# A minibinder against a Morchella Smr-domain-containing protein

The target is an Smr-domain-containing protein from Morchella.

Target sequence: MGQTQSNPVRDRSGKEVGSRNRELAKKEAGLRRDLSQQSQTAWAQNNKAKAKELSNASKVHQTRMEAYNALAAAEIFRANNPIYHHSTRSGASFLFGLFSGTSVASALAEIDLHGLHVTEALPMVQEHLRLCRSNGVGRTTIITGKGLHSVDKVAKIRPQVEKMLAEERVKVVREAGKVNEGAFVVEFAEEGEEVGWAGWFLAGLFGQKA

Starting binder: SEEERKARAKREAQAALEGIEEIIKNYKLSKKEKKELKDKLILVIMKFPEAHEESPEEFNKAVDLLRML

Modelled complex:
């Protein structure tokens, strides 16, 4: 085995964390691609009813793939963020009271997105920023991983997180000297309102649908 | 206890899925709004993974909602 720049987290049996769910997602992705291709063939043959049927079937597998990937992401996130509230994840809040002797501020000092897909990482960053604001955390570090050493440079998390942070009310701190190229240090530009999970979850829809 | 924590997580996941379902049923959603709900649904799965891994019914419900978004 060659030198690894970012070693995957492994369980006690030596298996990569989340690998079963990633394999299940890969199988669903294959089925999605096969059915999508069959749909395109039916469309080219002017069999529009069959093409629609196959497209709908392909979408079922797309969504199953996304669900399995989300389960894998949960396993990977938990392994890479042991200080994040995970051992009692259904306590007073999903992220509260997880470690004896660990403050909420310590638990929210950083978030590690290594091993996550972009579609999984971005919602986690939004939730992390909400938690930081709700708990008065003034500074946090978002670890995106090393884009320069990624085999799949097309799916890099770092540029997408950077774009998201530019749209948020945050300050990305740039420090002279040694800084991990795979991370952003973020300060919150203004004190935010405390917003609970349910309030955050529904805020955009209630304000526009009234 | 661990059993109490799991039961609470399941109730929270179920409540979140029911809220998403209600929104889908009662509102015509733009593509942007569907994307936002999809991101939130993925987050529900990530926050409550055992609720979905230990219950095929809950996993299938989440998949059905994802398909609608």
């Amino acid at each position: 085995m060659g030198q690894t720049q970012s070693n995957p987290v492994r369980d006690r049996s030596g298996k990569e964390v989340g690998s079963r769910n990633r394999e299940l997602a890969k199988k669903e992705a294959g089925l999605r691609r096969d059915l999508s291709q069959q749909s395109q063939t039916a469309w080219a043959q002017n069999n529009k009813a069959k093409a629609k049927e196959l497209s709908n079937a392909s979408k079922v597998h797309q969504t199953r793939m996304e669900a399995y990937n989300a389960l894998a992401a949960a396993e990977i996130f938990r392994a890479n963020n042991p200080i994040y509230h995970h051992s009692t994840r259904s306590g007073a809040s999903f992220l509260f009271g997880l470690f004896s002797g660990t403050s909420v501020a310590s638990a929210l000092a950083e978030i590690d997105l290594h091993g996550l897909h972009v579609t999984e990482a971005l919602p986690m960053v939004q939730e992390h920023l909400r938690l930081c604001r709700s708990n008065g955390v003034g500074r946090t570090t978002i670890i995106t991983g090393k884009g320069l050493h990624s085999v799949d440079k097309v799916a890099k998390i770092r540029p997408q997180v950077e774009k998201m942070l530019a749209e948020e009310r945050v300050k990305v701190v740039r420090e002279a000297g040694k800084v991990n190229e795979g991370a952003f240090v973020v300060e919150f530009a203004e004190e935010g309102e405390e917003v609970g999970w349910a309030g955050w979850f529904l805020a955009g829809l209630f304000g526009q649908k009234a | 206890s661990e059993e109490e924590r799991k039961a609470r997580a399941k109730r929270e996941a179920q409540a979140a899925l029911e809220g998403i379902e209600e929104i889908i049923k009662n509102y015509k959603l733009s593509k942007k709004e569907k994307k936002e709900l999809k991101d939130k649904l993925i987050l529900v799965i990530m926050k409550f993974p055992e609720a979905h891994e230990e219950s095929p019914e809950e996993f299938n419900k989440a998949v059905d909602l994802l398909r609608m978004l």

All structures and outcomes here are computed predictions, with no laboratory measurement behind them.

## The binder's central helices

Trial 1 makes R5T/I45V in the starting binder, the first parent. Binder Arg5 grazes target Arg89, while Ile45 rests on the target's Ala67, Ala70 and Leu71. Carrying R5T/I45V, the binder is predicted to attach far less firmly. No reliable pose emerges. Valine may be too short to cover this nonpolar patch, though the Arg5 replacement could also contribute.

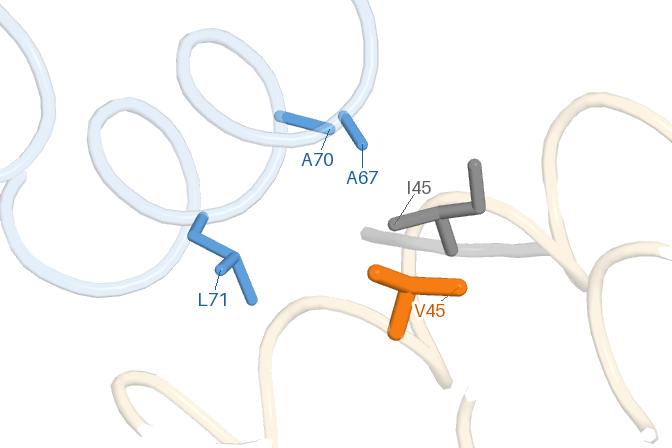
I45V beside target Ala67, Ala70 and Leu71, with the old side chain gray, the new one orange and target residues blue. Each close-up shows one of several predicted models, with close polar atoms joined by dashes; the text follows the consensus of the predictions, so the two can differ.

Trial 2, K47E/E50A, replaces two salt-bridging residues. Binder Lys47 pairs with target Glu127, near target Arg130 and Trp197, and binder Glu50 pairs with target Arg89. The variant's modelled grip loosens. In a shifted pose, Glu47 finds no lasting partner and Ala50 only brushes target Glu75 and Arg78. Repulsion from Glu127 or loss of the Glu50 bridge may be responsible.

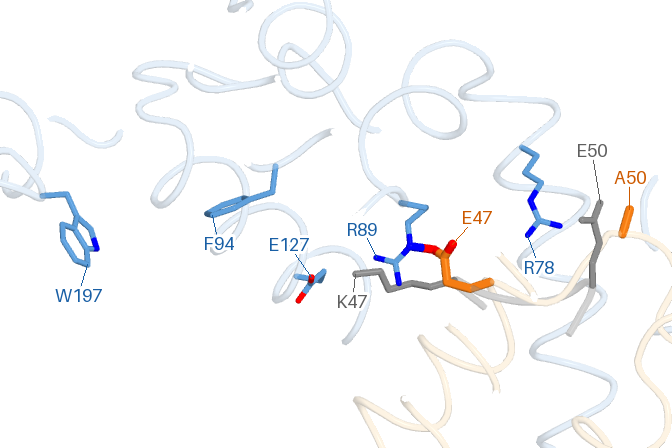
K47E/E50A with target Arg78, Arg89, Glu127 and Trp197.

## The first helix and its loop

Trial 3 introduces A9L/Y27L. Binder Ala9 lightly touches target Ser90, and Tyr27, in the loop, has no persistent contact. This variant's predicted binding is far weaker than the parent's. It cannot be placed with confidence, and the sparse original contacts do not explain why.

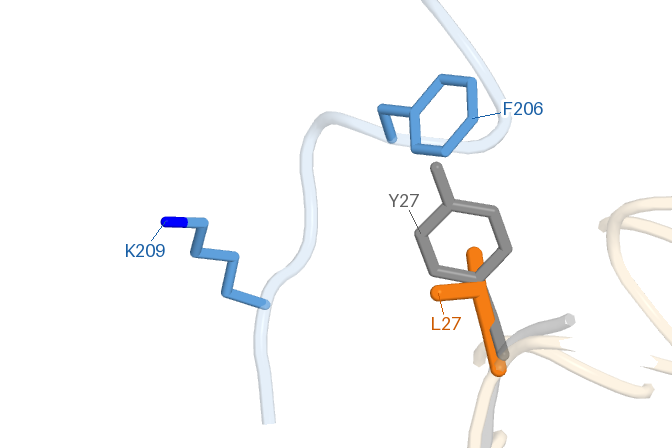
Y27L with target Phe206 and Lys209.

In trial 4, R8T/I20L, binder Arg8 starts at the edge of target Ser90, and Ile20 lies against target Phe201. The prediction is greatly impaired binding, with no dependable pose. Leucine's different branching may fit the aromatic ring poorly, but its effect cannot be separated from that of losing Arg8.

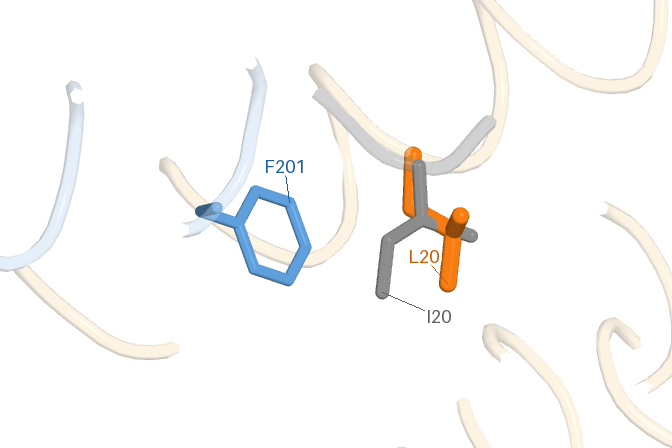
I20L, laid onto the parent's pose, beside target Phe201.

## The end of the fourth helix

Trial 5 makes N60D/R67T. Binder Asn60 skims target Arg64, while Arg67 leans on target Val60 and Thr63. The computed interface is far worse than the parent's, and its geometry is uncertain. Threonine may lack the reach of arginine's long side chain, although the added charge at position 60 may matter too.

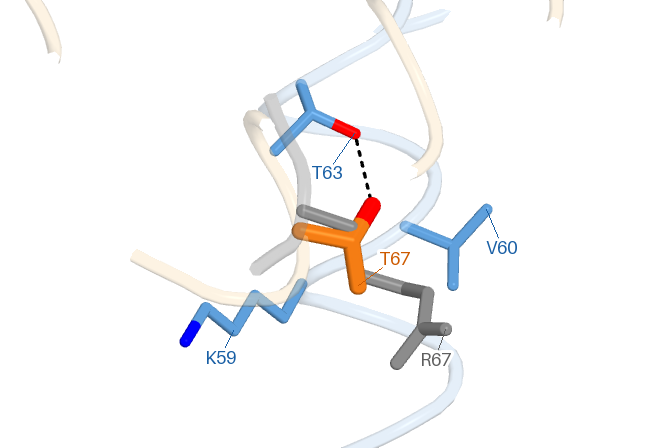
R67T with target Lys59, Val60 and Thr63.

Trial 6, E36Q/R67K, changes the same arginine along with binder Glu36, which has no regular partner. For predicted binding, the pair is beneficial, and this variant becomes the parent. Lys67 keeps the contact with target Val60, Gln36 stays free, and binder Leu43 and Lys47 lose their packing against target tryptophans. These contacts do not explain the gain, and neither replacement can claim it alone.

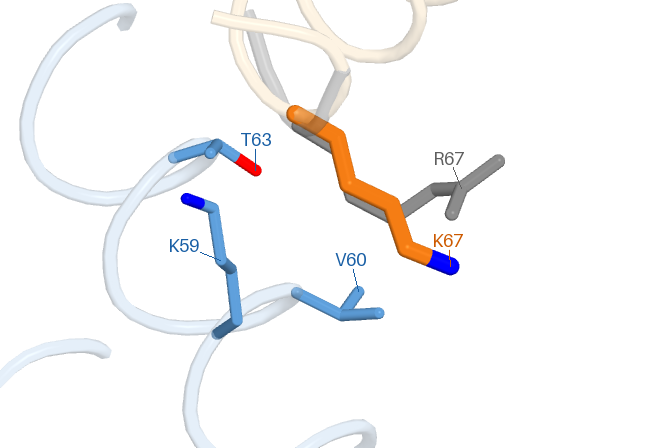
R67K with target Lys59, Val60 and Thr63.

## Along the second helix

Trial 7 applies E33L/F48R to two binder residues without stable target contacts. Carrying both, the binder is expected to attach less firmly. Leu33 reaches target Leu205, but the pose moves and binder Phe59 leaves target Tyr68. Phe48 may support the binder's own fold, a role that charged arginine would fill poorly.

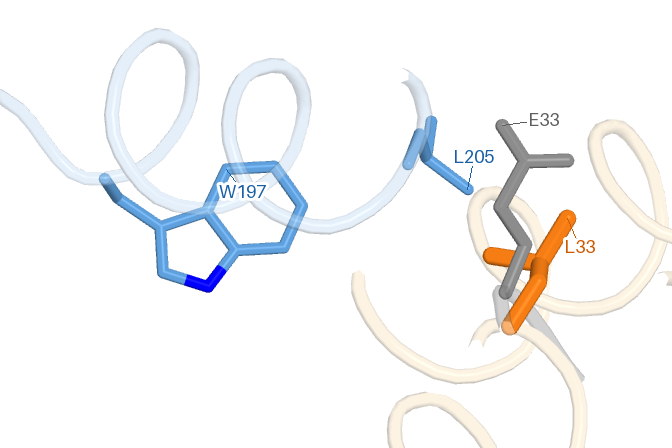
E33L with target Trp197 and Leu205.

Trial 8 makes A16G/K40R. Binder Ala16 has no consistent contact, and Lys40 just reaches target Glu127. The predicted grip loosens sharply, leaving no credible pose. Flexible glycine may destabilize the first helix, or arginine's broader head may fit badly at position 40.

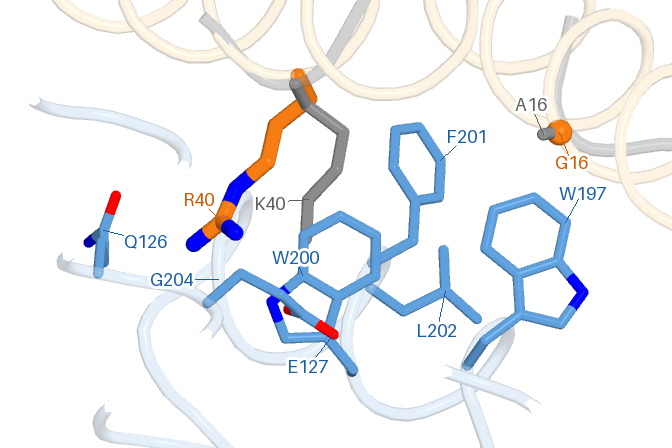
A16G/K40R with target Glu127, Trp197, Trp200 and Phe201.

Trial 9 introduces R5Q/M46I. Binder Arg5 rests on target Ser90, and Met46 sits among target Ala70, Ala73, Glu120 and Met124. This variant's computed binding is weaker than the parent's. Gln5 makes a backbone hydrogen bond with target Arg89, while Ile46 keeps methionine's neighbours and adds target Ala74. A rigid, branched side chain may fit less well despite touching more, though the contacts alone do not show this.

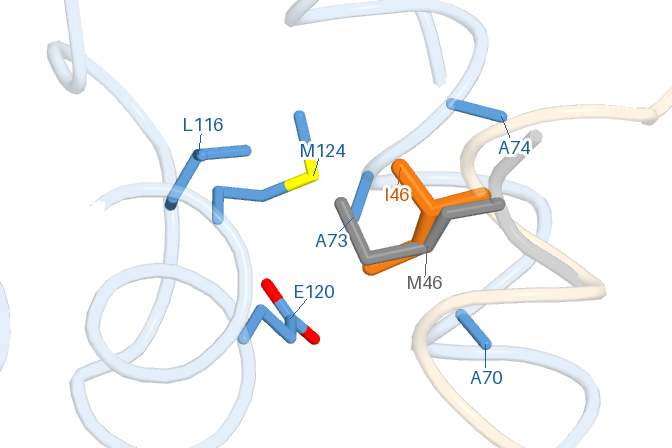
M46I among target Ala70, Ala73, Ala74, Glu120 and Met124.

## The third and fourth helices

Trial 10 makes H52F/V63L. Binder His52 grazes target Leu71, and Val63 lies against target Thr63 and Arg64. The prediction is greatly improved binding, and the variant becomes the parent. Both new residues keep the same partners. Leucine may fill the space beside those target side chains more snugly, and phenylalanine may firm up local nonpolar packing, but their shares are unknown.

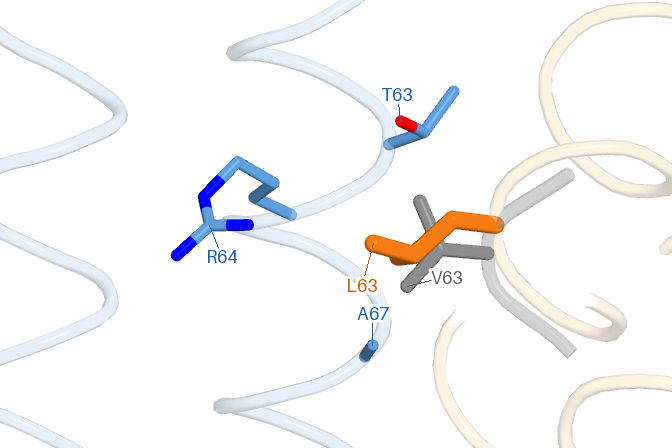
V63L with target Thr63, Arg64 and Ala67.

In trial 11, K47Q/K67H, binder Lys47 begins in its salt bridge with target Glu127, and Lys67 now rests on target Thr63. The modelled interface is about as good as the parent's, and the parent is retained. Gln47 only brushes target Arg78 and Glu127, while His67 meets target Lys59. The bridge seems dispensable, perhaps because nearby target Arg130 offsets its attraction.

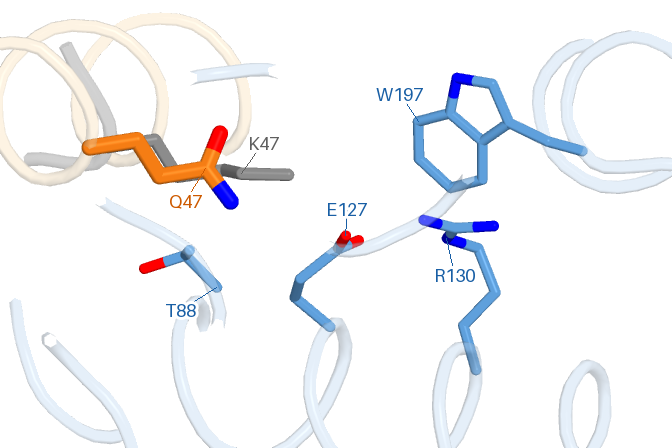
K47Q with target Glu127, Arg130 and Trp197.

Trial 12 introduces R8K/L63F. Binder Arg8 has no lasting contact in this parent, while Leu63 sits on target Thr63 and Arg64. For predicted binding, the pair is strongly detrimental. Lys8 grazes target Gly91 and Phe63 keeps leucine's partners. Some contacts form elsewhere, but binder Ile45 loses target Ala67 and binder Met46 loses target Ala70. The bulky ring may wedge the central surfaces apart.

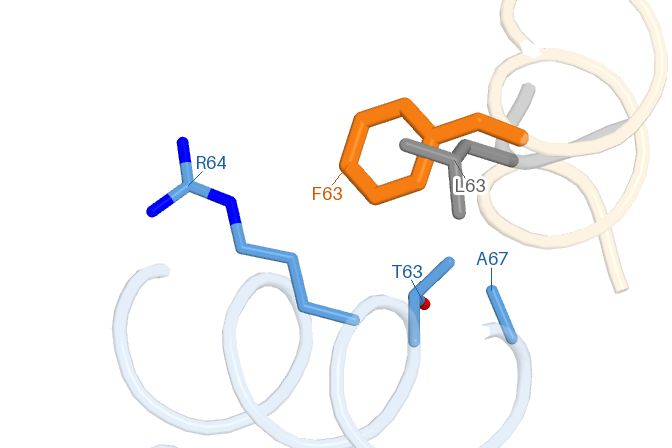
L63F with target Thr63, Arg64 and Ala67.

## The nonpolar centre and its rim

Trial 13 makes I42L/E53D. Binder Ile42 skims target Ala70 and Thr119, while Glu53 touches target Leu71 near the like charge of target Glu75. Carrying I42L/E53D, the binder is predicted to attach about as firmly, and the parent stays. Leu42 settles against target Glu66 and Asp53 loses steady contact, suggesting that these positions allow conservative changes.

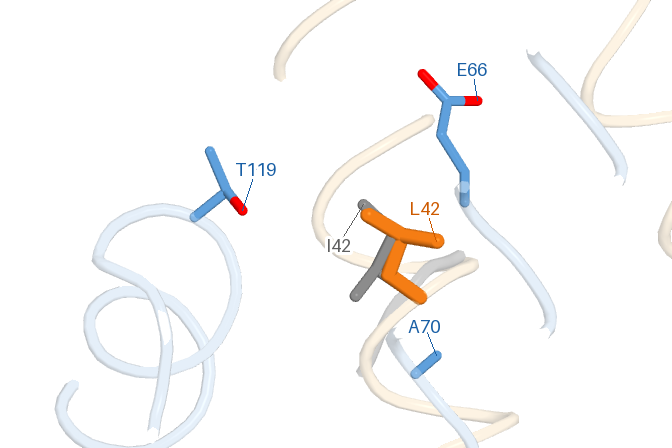
I42L with target Glu66, Ala70 and Thr119.

Trial 14 introduces K40R/M46H. Binder Lys40 now lies on target Phe201, and Met46 occupies its site between target Ala70, Ala73, Glu120 and Met124. The modelled grip loosens drastically, and no trustworthy pose results. A polar ring may be a poor substitute for flexible methionine, but K40R also accompanies the large loss in trial 8, so both remain suspect.

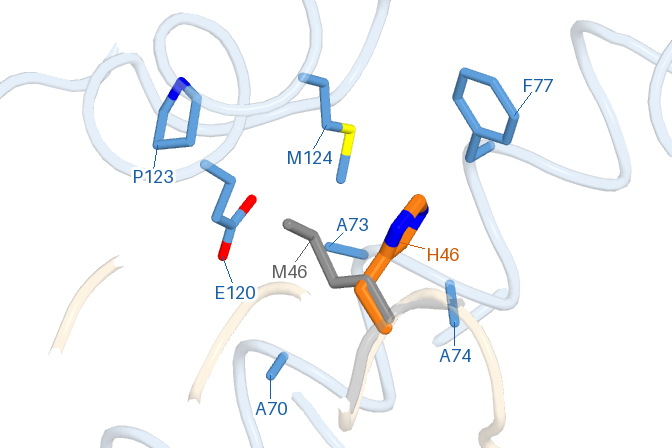
M46H among target Ala70, Ala73, Glu120 and Met124.

Trial 15 makes E12D/E53D, shortening two acidic residues. Binder Glu12 lightly touches target Ser90 and Trp197, and Glu53 rests on target Leu71. This variant's expected binding is on par with that of the parent, which is kept. Asp12 has no stable partner and Asp53 only grazes Leu71, so the original contacts probably contribute little.

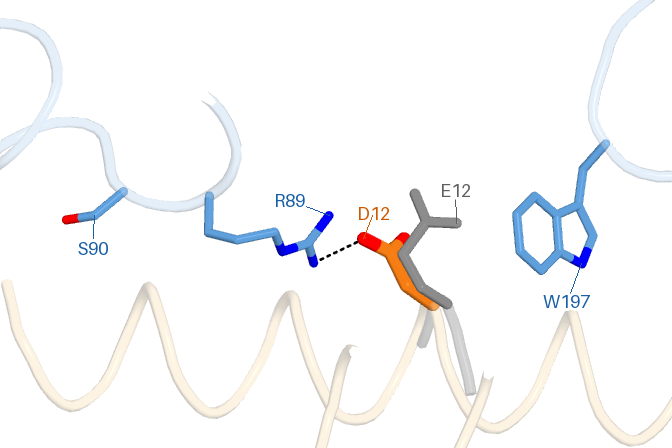
E12D with target Arg89, Ser90 and Trp197.

Trial 16 introduces I45M/F52A. Binder Ile45 covers target Ala67, Ala70 and Leu71, and binder Phe52 brushes that same leucine. The prediction is severely impaired binding, without a reliable pose. Together with trial 1, this hints that the patch needs isoleucine's shape, although removing the ring at position 52 could also leave a gap.

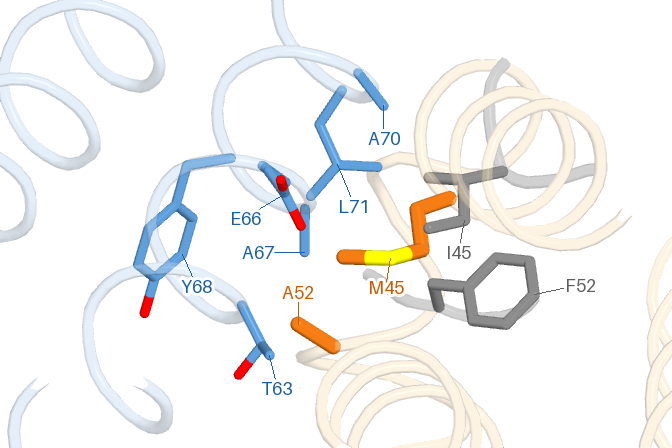
I45M/F52A, laid onto the parent's pose, with target Ala67, Ala70 and Leu71.

Trial 17 makes R8H/L63F, changing the binder's unengaged Arg8 and its Leu63, which meets target Thr63 and Arg64. The computed interface is far worse than the parent's. His8 hydrogen-bonds to the backbone of target Ser90 and Phe63 retains both neighbours, but binder Ile45 and Phe59 lose target Ala67 and Tyr68, respectively. Crowding by phenylalanine is again plausible, yet every variant that replaces Arg8 also fares badly.

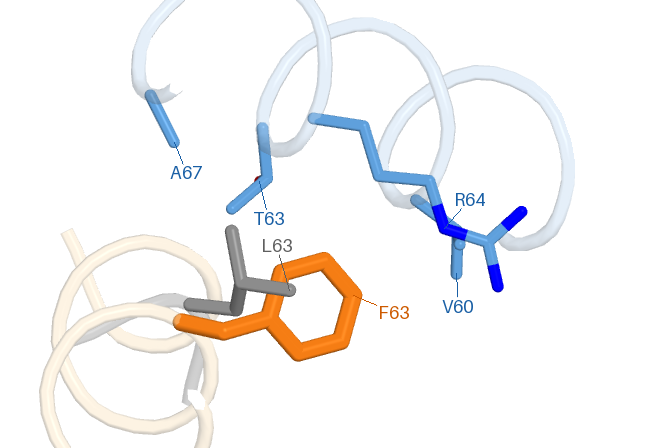
L63F with target Val60, Thr63, Arg64 and Ala67.

## The interface as a whole

The best design comes from trial 10 and carries E36Q/H52F/V63L/R67K. It is predicted to bind far better than the starting binder, with a confidently modelled interface.

Final binder: SEEERKARAKREAQAALEGIEEIIKNYKLSKKEKKQLKDKLILVIMKFPEAFEESPEEFNKALDLLKML

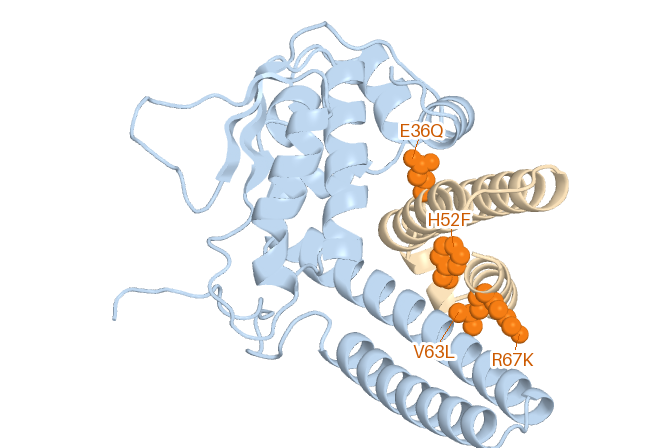
The final complex, with the target pale blue, the binder pale orange and the E36Q/H52F/V63L/R67K side chains as orange spheres.

The predictions favor closely fitted nonpolar side chains along the target helix from Thr63 to Ala74: isoleucine at binder position 45, flexible methionine at 46 and leucine at 63, with phenylalanine nearby at 52. Binder Leu43 and Phe59 extend this packing, and binder Lys38 and Glu50 form salt bridges with target Glu66 and Arg78. Lysine suits binder position 67, while positions 12, 42, 47 and 53 appear to accept mild changes.

The predictions disfavor resizing binder Ile45, putting a branched or polar residue at 46, an aromatic ring at 63 or a negative charge at 47. Replacing Arg8 or placing arginine at 40 also repeatedly accompanies large losses. Because every trial pairs two replacements, each preference for a single position remains an inference.